The starting design was a 69-residue minibinder set against the Na+-translocating membrane potential-generating system MpsC domain-containing protein from Clostridiaceae. All structures and changes in binding described here came from computation, not measurement.

Target sequence: MLSKERSKILKIVDEVYKYFIEHTHTCHITSTIDFNEAETNIKFKVRLKDKKEMQDVIEHLDKLFSVQRYREVEELYWNLTGDCYTSDETNLVGMMVDDFKIEAEDEVLRLYLVRRR

Starting design: SEELMRLMRLAYREGEKELAKFLIKAIVAEQMGEYEIFEQEPPASSDPELGKEVKELLRQLAERARANQ

Computed backbone of the complex, before any changes:
């Protein structure tokens, strides 16, 4: 049985995977999740062969994750959604993380996300 | 904006789930600099006074966004 926090982490990971699947032509997505007591670190590695696509994704991810986390808004959101998941919540993923970093090198894009308890 | 937060909290307390979700989306969209949501018709509310306040706030925010462009 998943804790409530780990269920939220899985939802965040799911939304980011959906983003990459729906908005890119990548054939390779991997992620790692490090569950620590004070914070969870999530890393995505995505292969993007098209340089224009790489730049467009970097700009879009920066916009999505530059949203400030406000715990009251997030908490009410989780209370309102229950077990129902929909594909239209990708724009909200940024309010669920405390920090992000985007790195691009060659054909590899890395997205790092931090969520603190 | 603080007005969006106040109305979102009120919608939540009154059990207006769809309106509350809409207002959360509006709060996030405003932070992203995306103002199209202020032009949308909000979900119907069984509280007509709350519905009127939401519609008026969205109108004001849409005007402010257009003035800044």
């Amino acid at each position: 049985m998943l804790s409530k926090e780990r269920s939220k982490i899985l939802k965040i990971v799911d939304e980011v995977y959906k983003y990459f699947i729906e908005h890119t032509h990548t054939c390779h997505i991997t992620s790692t999740i490090d569950f620590n007591e004070a914070e969870t670190n999530i890393k995505f590695k995505v292969r993007l062969k098209d340089k224009k696509e790489m730049q467009d994704v970097i700009e879009h991810l920066d916009k999505l994750f530059s949203v400030q986390r406000y715990r009251e808004v997030e908490e009410l959101y989780w209370n309102l959604t229950g077990d129902c998941y929909t594909s239209d919540e990708t724009n909200l993923v940024g309010m669920m993380v405390d920090d992000f970093k985007i790195e691009a090198e060659d054909e590899v894009l890395r997205l790092y996300l931090v969520r603190r308890r | 904006s603080e007005e969006l937060m106040r109305l979102m909290r009120l919608a939540y307390r009154e059990g207006e789930k769809e309106l509350a979700k809409f207002l959360i989306k509006a709060i996030v969209a405003e932070q992203m600099g995306e103002y199209e949501i202020f032009e949308q018709e909000p979900p119907a509310s069984s509280d007509p006074e709350l519905g009127k306040e939401v519609k008026e706030l969205l109108r004001q925010l849409a005007e402010r966004a257009r003035a800044n462009q």

Two binder helices made most of the interface. From helix 1, M5, M8, R9 and Y12 lay along target E72, V73, L76, N79 and L80. Helix 2 ran from target L80 across a largely hydrophobic surface that included V67, Y77, L92 and M95. Toward its end, binder Q31 hydrogen-bonded to the backbone of target Q68, and in the following loop binder E34 formed a salt bridge with target K63.

Each variant was made from, and compared with, the best design up to that point, called the parent sequence. Swaps always refer to binder residues.

## Variant 1: K25F

K25, in helix 2, rested against target L92. The binder bearing K25F was predicted to engage the target about as tightly as the parent sequence, which was kept. The ring touched target E89 as well as L92, while binder K21 left target L80 and paired with E89. These gains and losses may have cancelled.

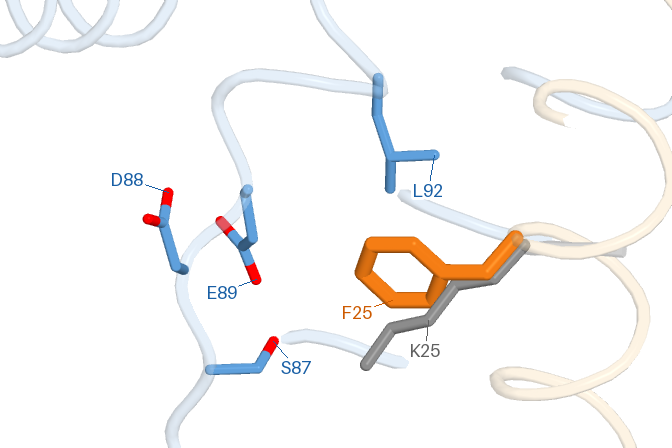
K25F near target S87, D88, E89 and L92, with the old side chain in gray, the new one in orange and target residues in blue. In every panel, a dashed line is a polar contact in that particular model; only those that persist from model to model count as bonds in the text.

## Variant 2: M5F

M5, in helix 1, lay against target V73. M5F came out as probably tighter in the prediction, and this variant became the parent sequence. Phenylalanine kept V73 and also reached target Y70, so the broad aromatic side chain likely buried more hydrophobic surface.

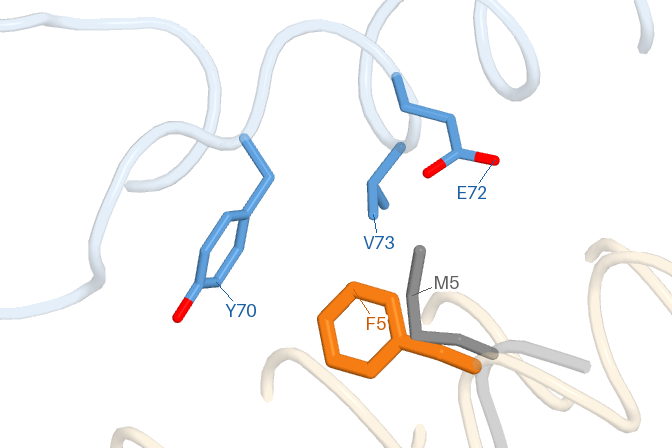
M5F beside target Y70, E72 and V73.

## Variant 3: M32Y

In the parent sequence, M32 at the end of helix 2 touched target K63, L64 and V67. Here M32Y lowered predicted binding and was dropped. Tyrosine retained those neighbours and added target N91, and binder Q31 met target Y70. The contacts did not explain the decline, though a bulky, rigid ring may have fitted less comfortably than flexible methionine.

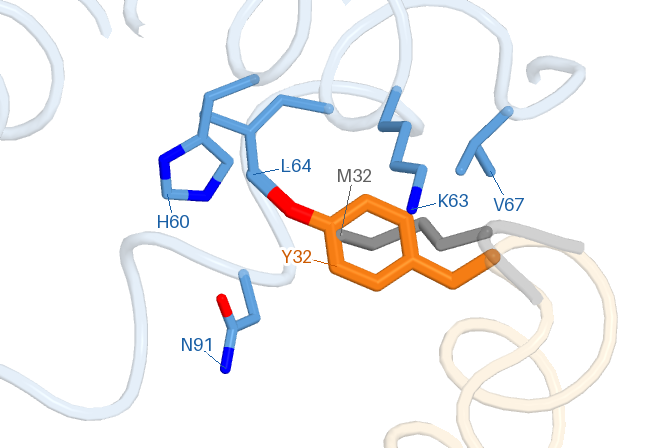
M32Y among target H60, K63, L64, V67 and N91.

## Variant 4: Q31M

Q31, in helix 2, leaned on target V67 and hydrogen-bonded to the Q68 backbone. The Q31M variant was predicted to bind far less strongly and was set aside. Methionine touched target V67 and Y70, but the hydrogen bond was gone, and binder I24 lost target M95. The glutamine amide probably supplied a directional anchor that nonpolar contact could not replace.

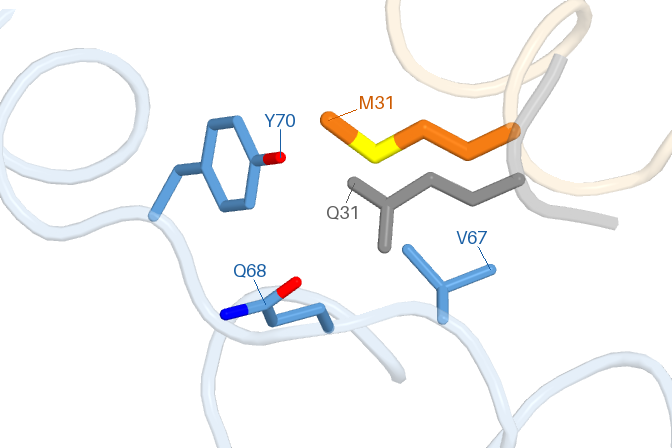
Q31M with target V67, Q68 and Y70.

## Variant 5: R9M

R9, in helix 1, lay along target E72 and formed a salt bridge with it. With R9M, the binder ranked below the parent sequence in predicted binding, so arginine stayed. Methionine contacted target L76 instead, and binder Y12 lost its hydrogen bond and packing with target N79. Removing the positive partner of an acidic residue was the likely cost.

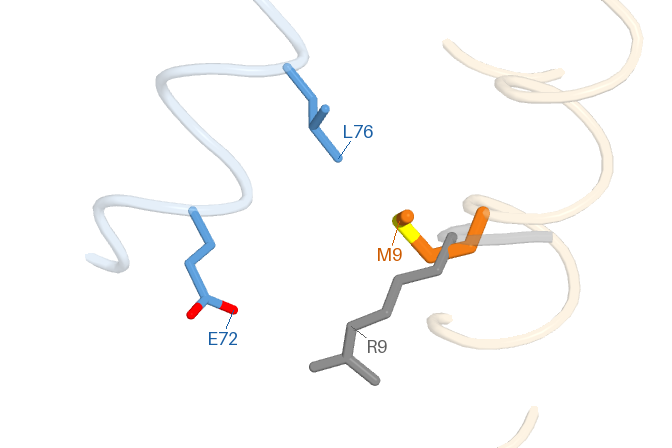
R9M near target E72 and L76.

## Variant 6: F5S

F5 covered target Y70 and V73. The binder bearing F5S was modelled as holding the target less tightly than the parent sequence, and phenylalanine was retained. Serine made no lasting contact, and binder I24 slipped off target L76. Together with M5F, this suggested that position 5 benefited from a large hydrophobic side chain.

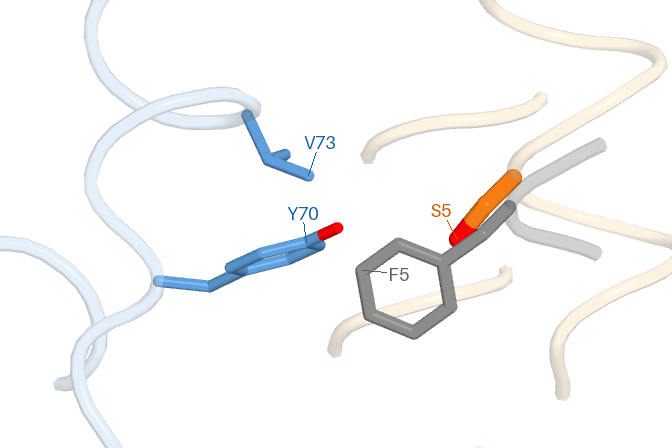
F5S opposite target Y70 and V73.

## Variant 7: M8V

M8, in helix 1, sat on target L76. M8V was probably indistinguishable from the parent sequence in computed binding and was not adopted. The shorter valine only grazed L76, which implied that close packing from this position contributed little.

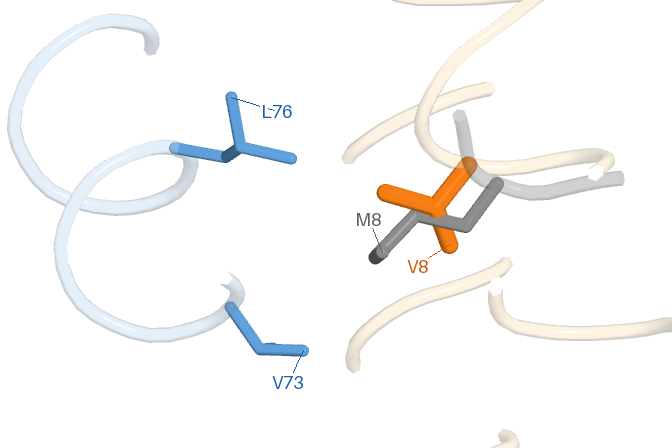
M8V beside target V73 and L76.

## Variant 8: Q31K

Q31 held target V67 and the backbone of Q68. Here Q31K reduced predicted binding, and the parent sequence stood. Lysine found no stable partner on the target. As with methionine, the loss of the backbone hydrogen bond seemed the likely cause, and being long and polar was not enough.

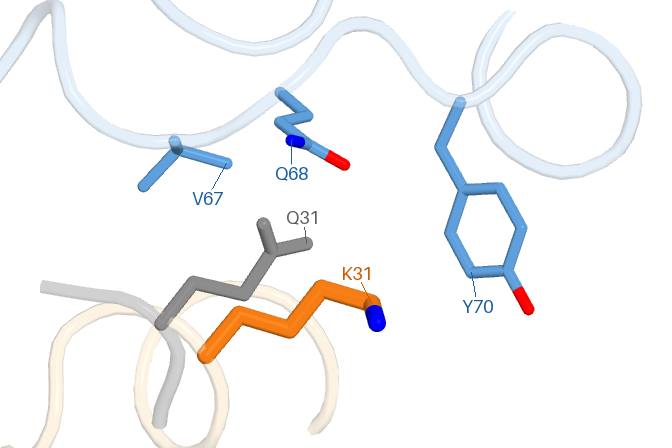
Q31K near target V67, Q68 and Y70.

## Variant 9: K25Y+V28Q

In helix 2, K25 touched target L92, and V28 sat among target V67, L92 and M95. The K25Y+V28Q variant was expected to bind about as strongly as the parent sequence, and neither swap was kept. Tyrosine stayed on L92, while glutamine kept L92 and M95 and hydrogen-bonded to the target N91 backbone. Binder Q31 gained target Y70, but binder K21 lost target L80, and binder positions 28 and 32 both lost target V67. The new bond may only have offset lost packing, although the effects of the two swaps could not be separated.

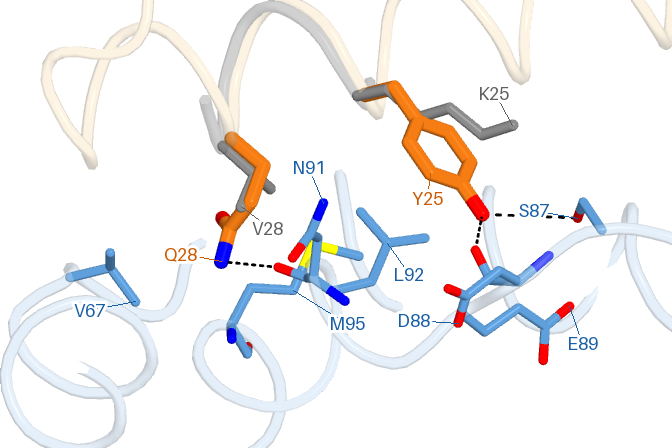
K25Y+V28Q with target V67, E89, N91, L92 and M95.

## Variant 10: R9H

R9 was paired with the carboxylate of target E72. With R9H, the binder fell below the parent sequence in modelled affinity, and the swap was discarded. Histidine still touched E72 but made no salt bridge, and binder I24 lost target L76. Since histidine is shorter and mostly uncharged at neutral pH, both swaps at position 9 pointed to the charge pair as the useful feature.

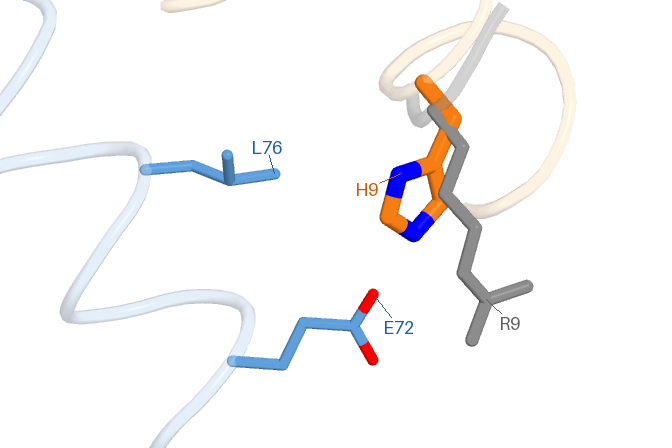
R9H beside target E72 and L76.

## Variant 11: S46K

S46 lay in a binder loop with no persistent target contact. Here S46K kept predicted binding steady, and the parent sequence was unchanged. Lysine did not engage the target either, so the added charge was probably too distant to matter.

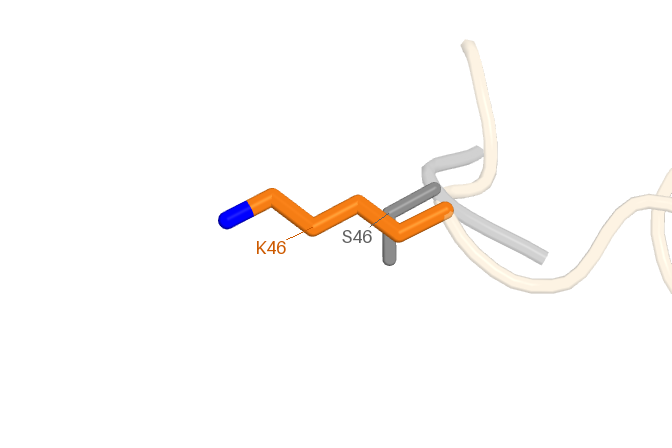
S46K, with no target residue near enough to be drawn.

## Variant 12: K25F+E34D

K25 touched target L92, and loop residue E34 lay against target K63 in a salt bridge. The K25F+E34D variant was predicted to bind more strongly, and both swaps entered the parent sequence. Phenylalanine spread across target Y85, S87, E89 and L92, while the shorter aspartate preserved the bridge to K63. Binder K21 again traded target L80 for a salt bridge with E89.

The ring's wider contact with the target loop may have helped. However, K25F alone had made no clear difference in the starting design, and E34D was never tried alone, so the gain could be assigned only to the pair.

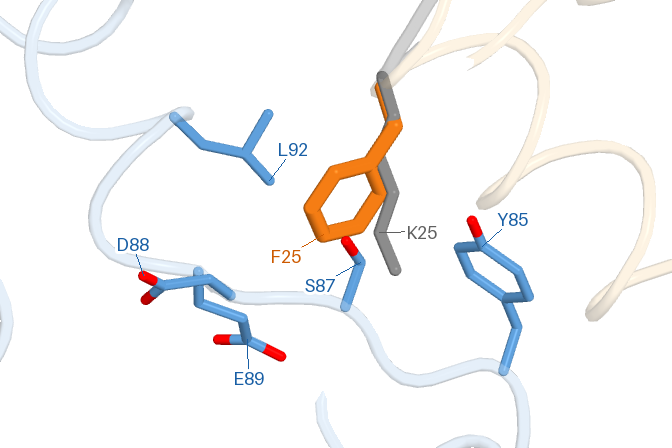
K25F against target Y85, S87, D88, E89 and L92.

## Variant 13: P43I

P43, in a binder loop, only brushed target Y85. P43I came out as probably far looser than the parent sequence in the prediction and was rejected. The variant could not be placed reliably on the target, so no new contacts could be read. So slight a contact hardly explained the loss; proline restricts the backbone and may have held the loop in shape.

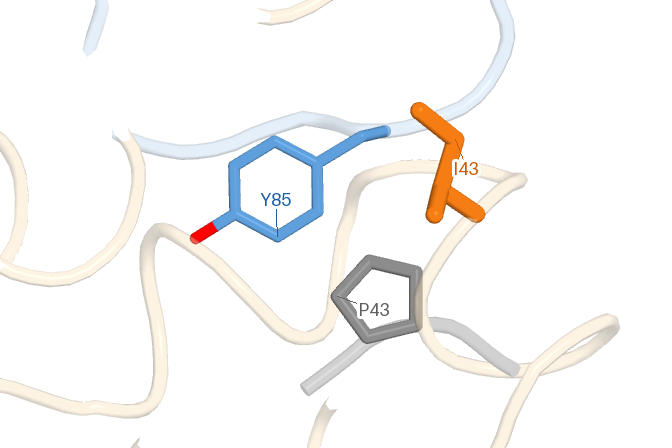
P43I laid onto the earlier design's pose, near target Y85.

## Variant 14: M32H

M32 rested on target K63, L64 and V67. With M32H, the binder ranked alongside the parent sequence in predicted binding, and methionine remained. Histidine touched K63 and V67 and hydrogen-bonded to the L64 backbone. That bond may have made up for lost hydrophobic contact, and the smaller ring seemed easier to accommodate than tyrosine's.

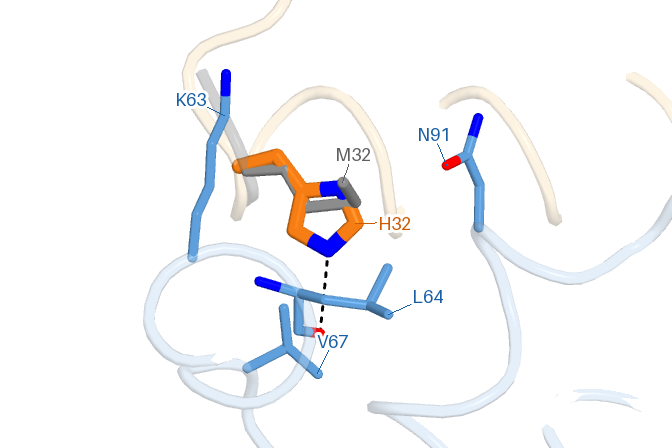
M32H among target K63, L64, V67 and N91.

## Variant 15: E18L

E18, early in helix 2, contacted target C84 in the parent sequence. The binder bearing E18L was computed to engage the target about as tightly, and the swap was not taken up. Leucine lost C84 and merely skimmed target D83, so its hydrophobic bulk apparently found little to cover.

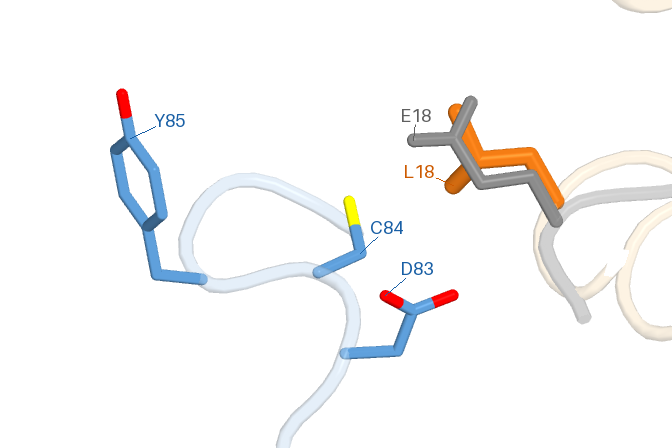
E18L near target D83, C84 and Y85.

## Variant 16: F25Y+Q31S

F25 lay across target Y85, S87, E89 and L92, while Q31 met target V67 and the Q68 backbone. F25Y+Q31S was predicted to be looser than the parent sequence, and both swaps were dropped. Tyrosine kept only L92, serine kept the hydrogen bond but lost V67, and binder D34 lost its bridge to target K63. Thinner contact at several sites was a plausible cause, but neither swap could be blamed alone.

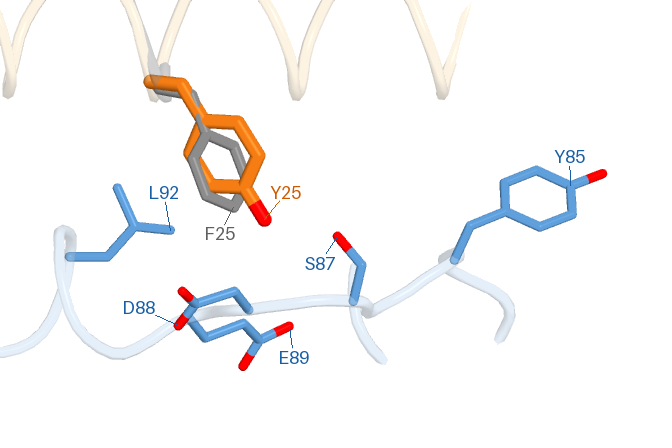
F25Y with target Y85, S87, D88, E89 and L92.

## Variant 17: E18A

E18 touched target C84, next to the acidic D83. Here E18A raised predicted binding and was carried into the parent sequence. Alanine kept the C84 contact, and binder K21 regained target L80, although binder Y12 lost its hydrogen bond to target N79. Removing a negative charge near D83 may have helped, but leucine had done that without benefit, so small size probably mattered too.

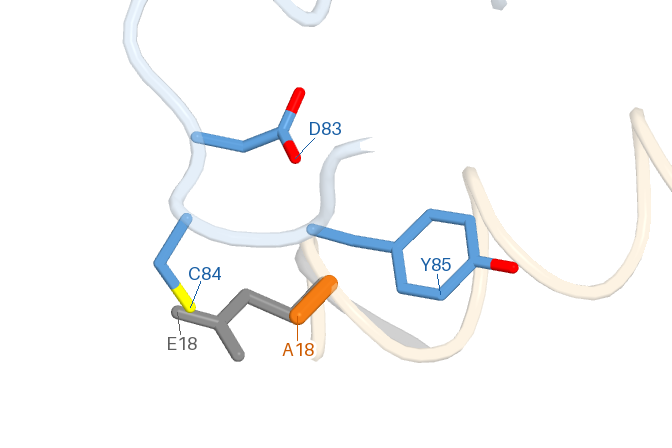
E18A beside target D83, C84 and Y85.

## Variant 18: F25R

F25 now contacted target Y85, S87, D88, E89 and L92. The F25R variant was expected to bind far less strongly, so phenylalanine stayed. Arginine reached only L92, binder K21 lost target L80 and Y85, and binder F22 also lost Y85. Binder Y12 recovered its hydrogen bond to target N79 and binder K17 paired with target D83, but these polar gains apparently could not replace the packing around the ring.

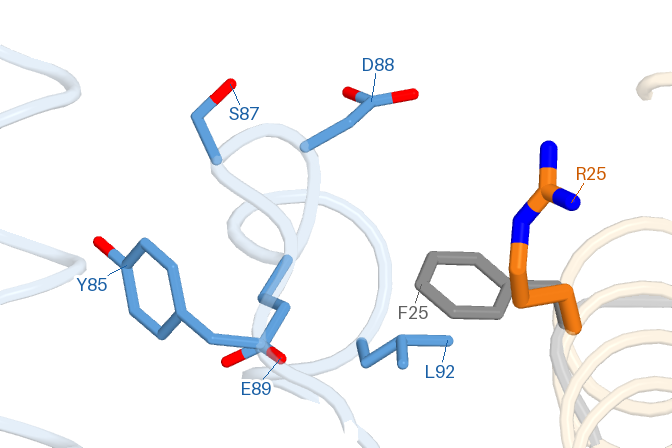
F25R near target Y85, S87, D88, E89 and L92.

## Variant 19: I24V

I24, in the middle of helix 2, nestled against target V73, L76 and Y77. With I24V, the binder ranked level with the parent sequence in computed affinity, and isoleucine was kept. Valine held V73 and touched target L92 in place of L76 and Y77, suggesting that this broad hydrophobic patch accepted either branched side chain. Binder M8 also picked up target E72.

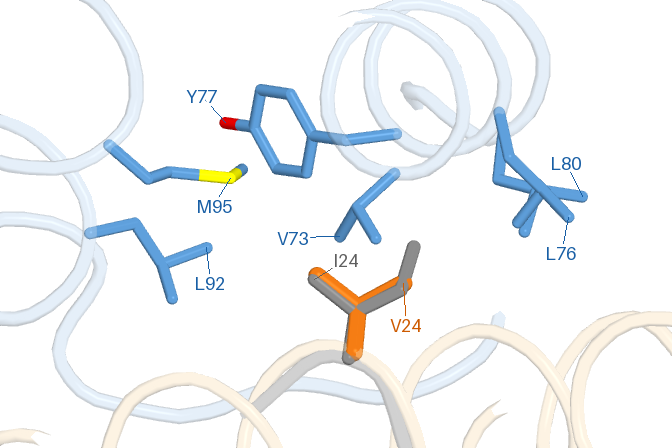
I24V among target V73, L76, Y77, L80, L92 and M95.

## The resulting design

The best design carried M5F+E18A+K25F+E34D. It was predicted to bind far better than the starting design, and its interface was modelled with confidence.

Final sequence: SEELFRLMRLAYREGEKALAKFLIFAIVAEQMGDYEIFEQEPPASSDPELGKEVKELLRQLAERARANQ

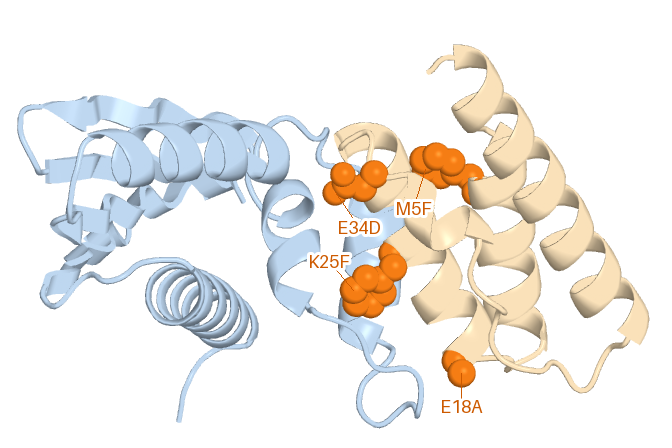
The whole final complex, with the target in pale blue, the binder in pale orange and the side chains that differ from the start as orange spheres.

## What the target wanted from a binder

The predictions favored phenylalanine at two binder sites: position 5, over target Y70 and V73, and position 25, against target L92 and the loop from Y85 to E89. The latter brought its gain together with E34D. Binder I24 and V28 covered the hydrophobic middle, with valine tolerated at 24, and binder Y12 lay over target L76, N79 and L80. At binder position 18, facing target C84, small alanine was preferred to glutamate or leucine.

The favored polar residues on the binder were arginine at 9, paired with target E72, and glutamine at 31, which both covered target V67 and bonded to the Q68 backbone. The best design also had salt bridges from binder D34 to target K63 and from binder K21 to target E89.

The predictions argued against serine at binder position 5, arginine at 25, tyrosine at 32, and giving up R9, Q31 or P43, with the largest losses coming from Q31M, P43I and F25R. There was more latitude at positions 8 and 46, and histidine was tolerated at 32. Contacts alone were an incomplete guide to predicted binding: tyrosine at 32 touched more of the target and fared worse, while P43 hardly touched it and was costly to replace with isoleucine.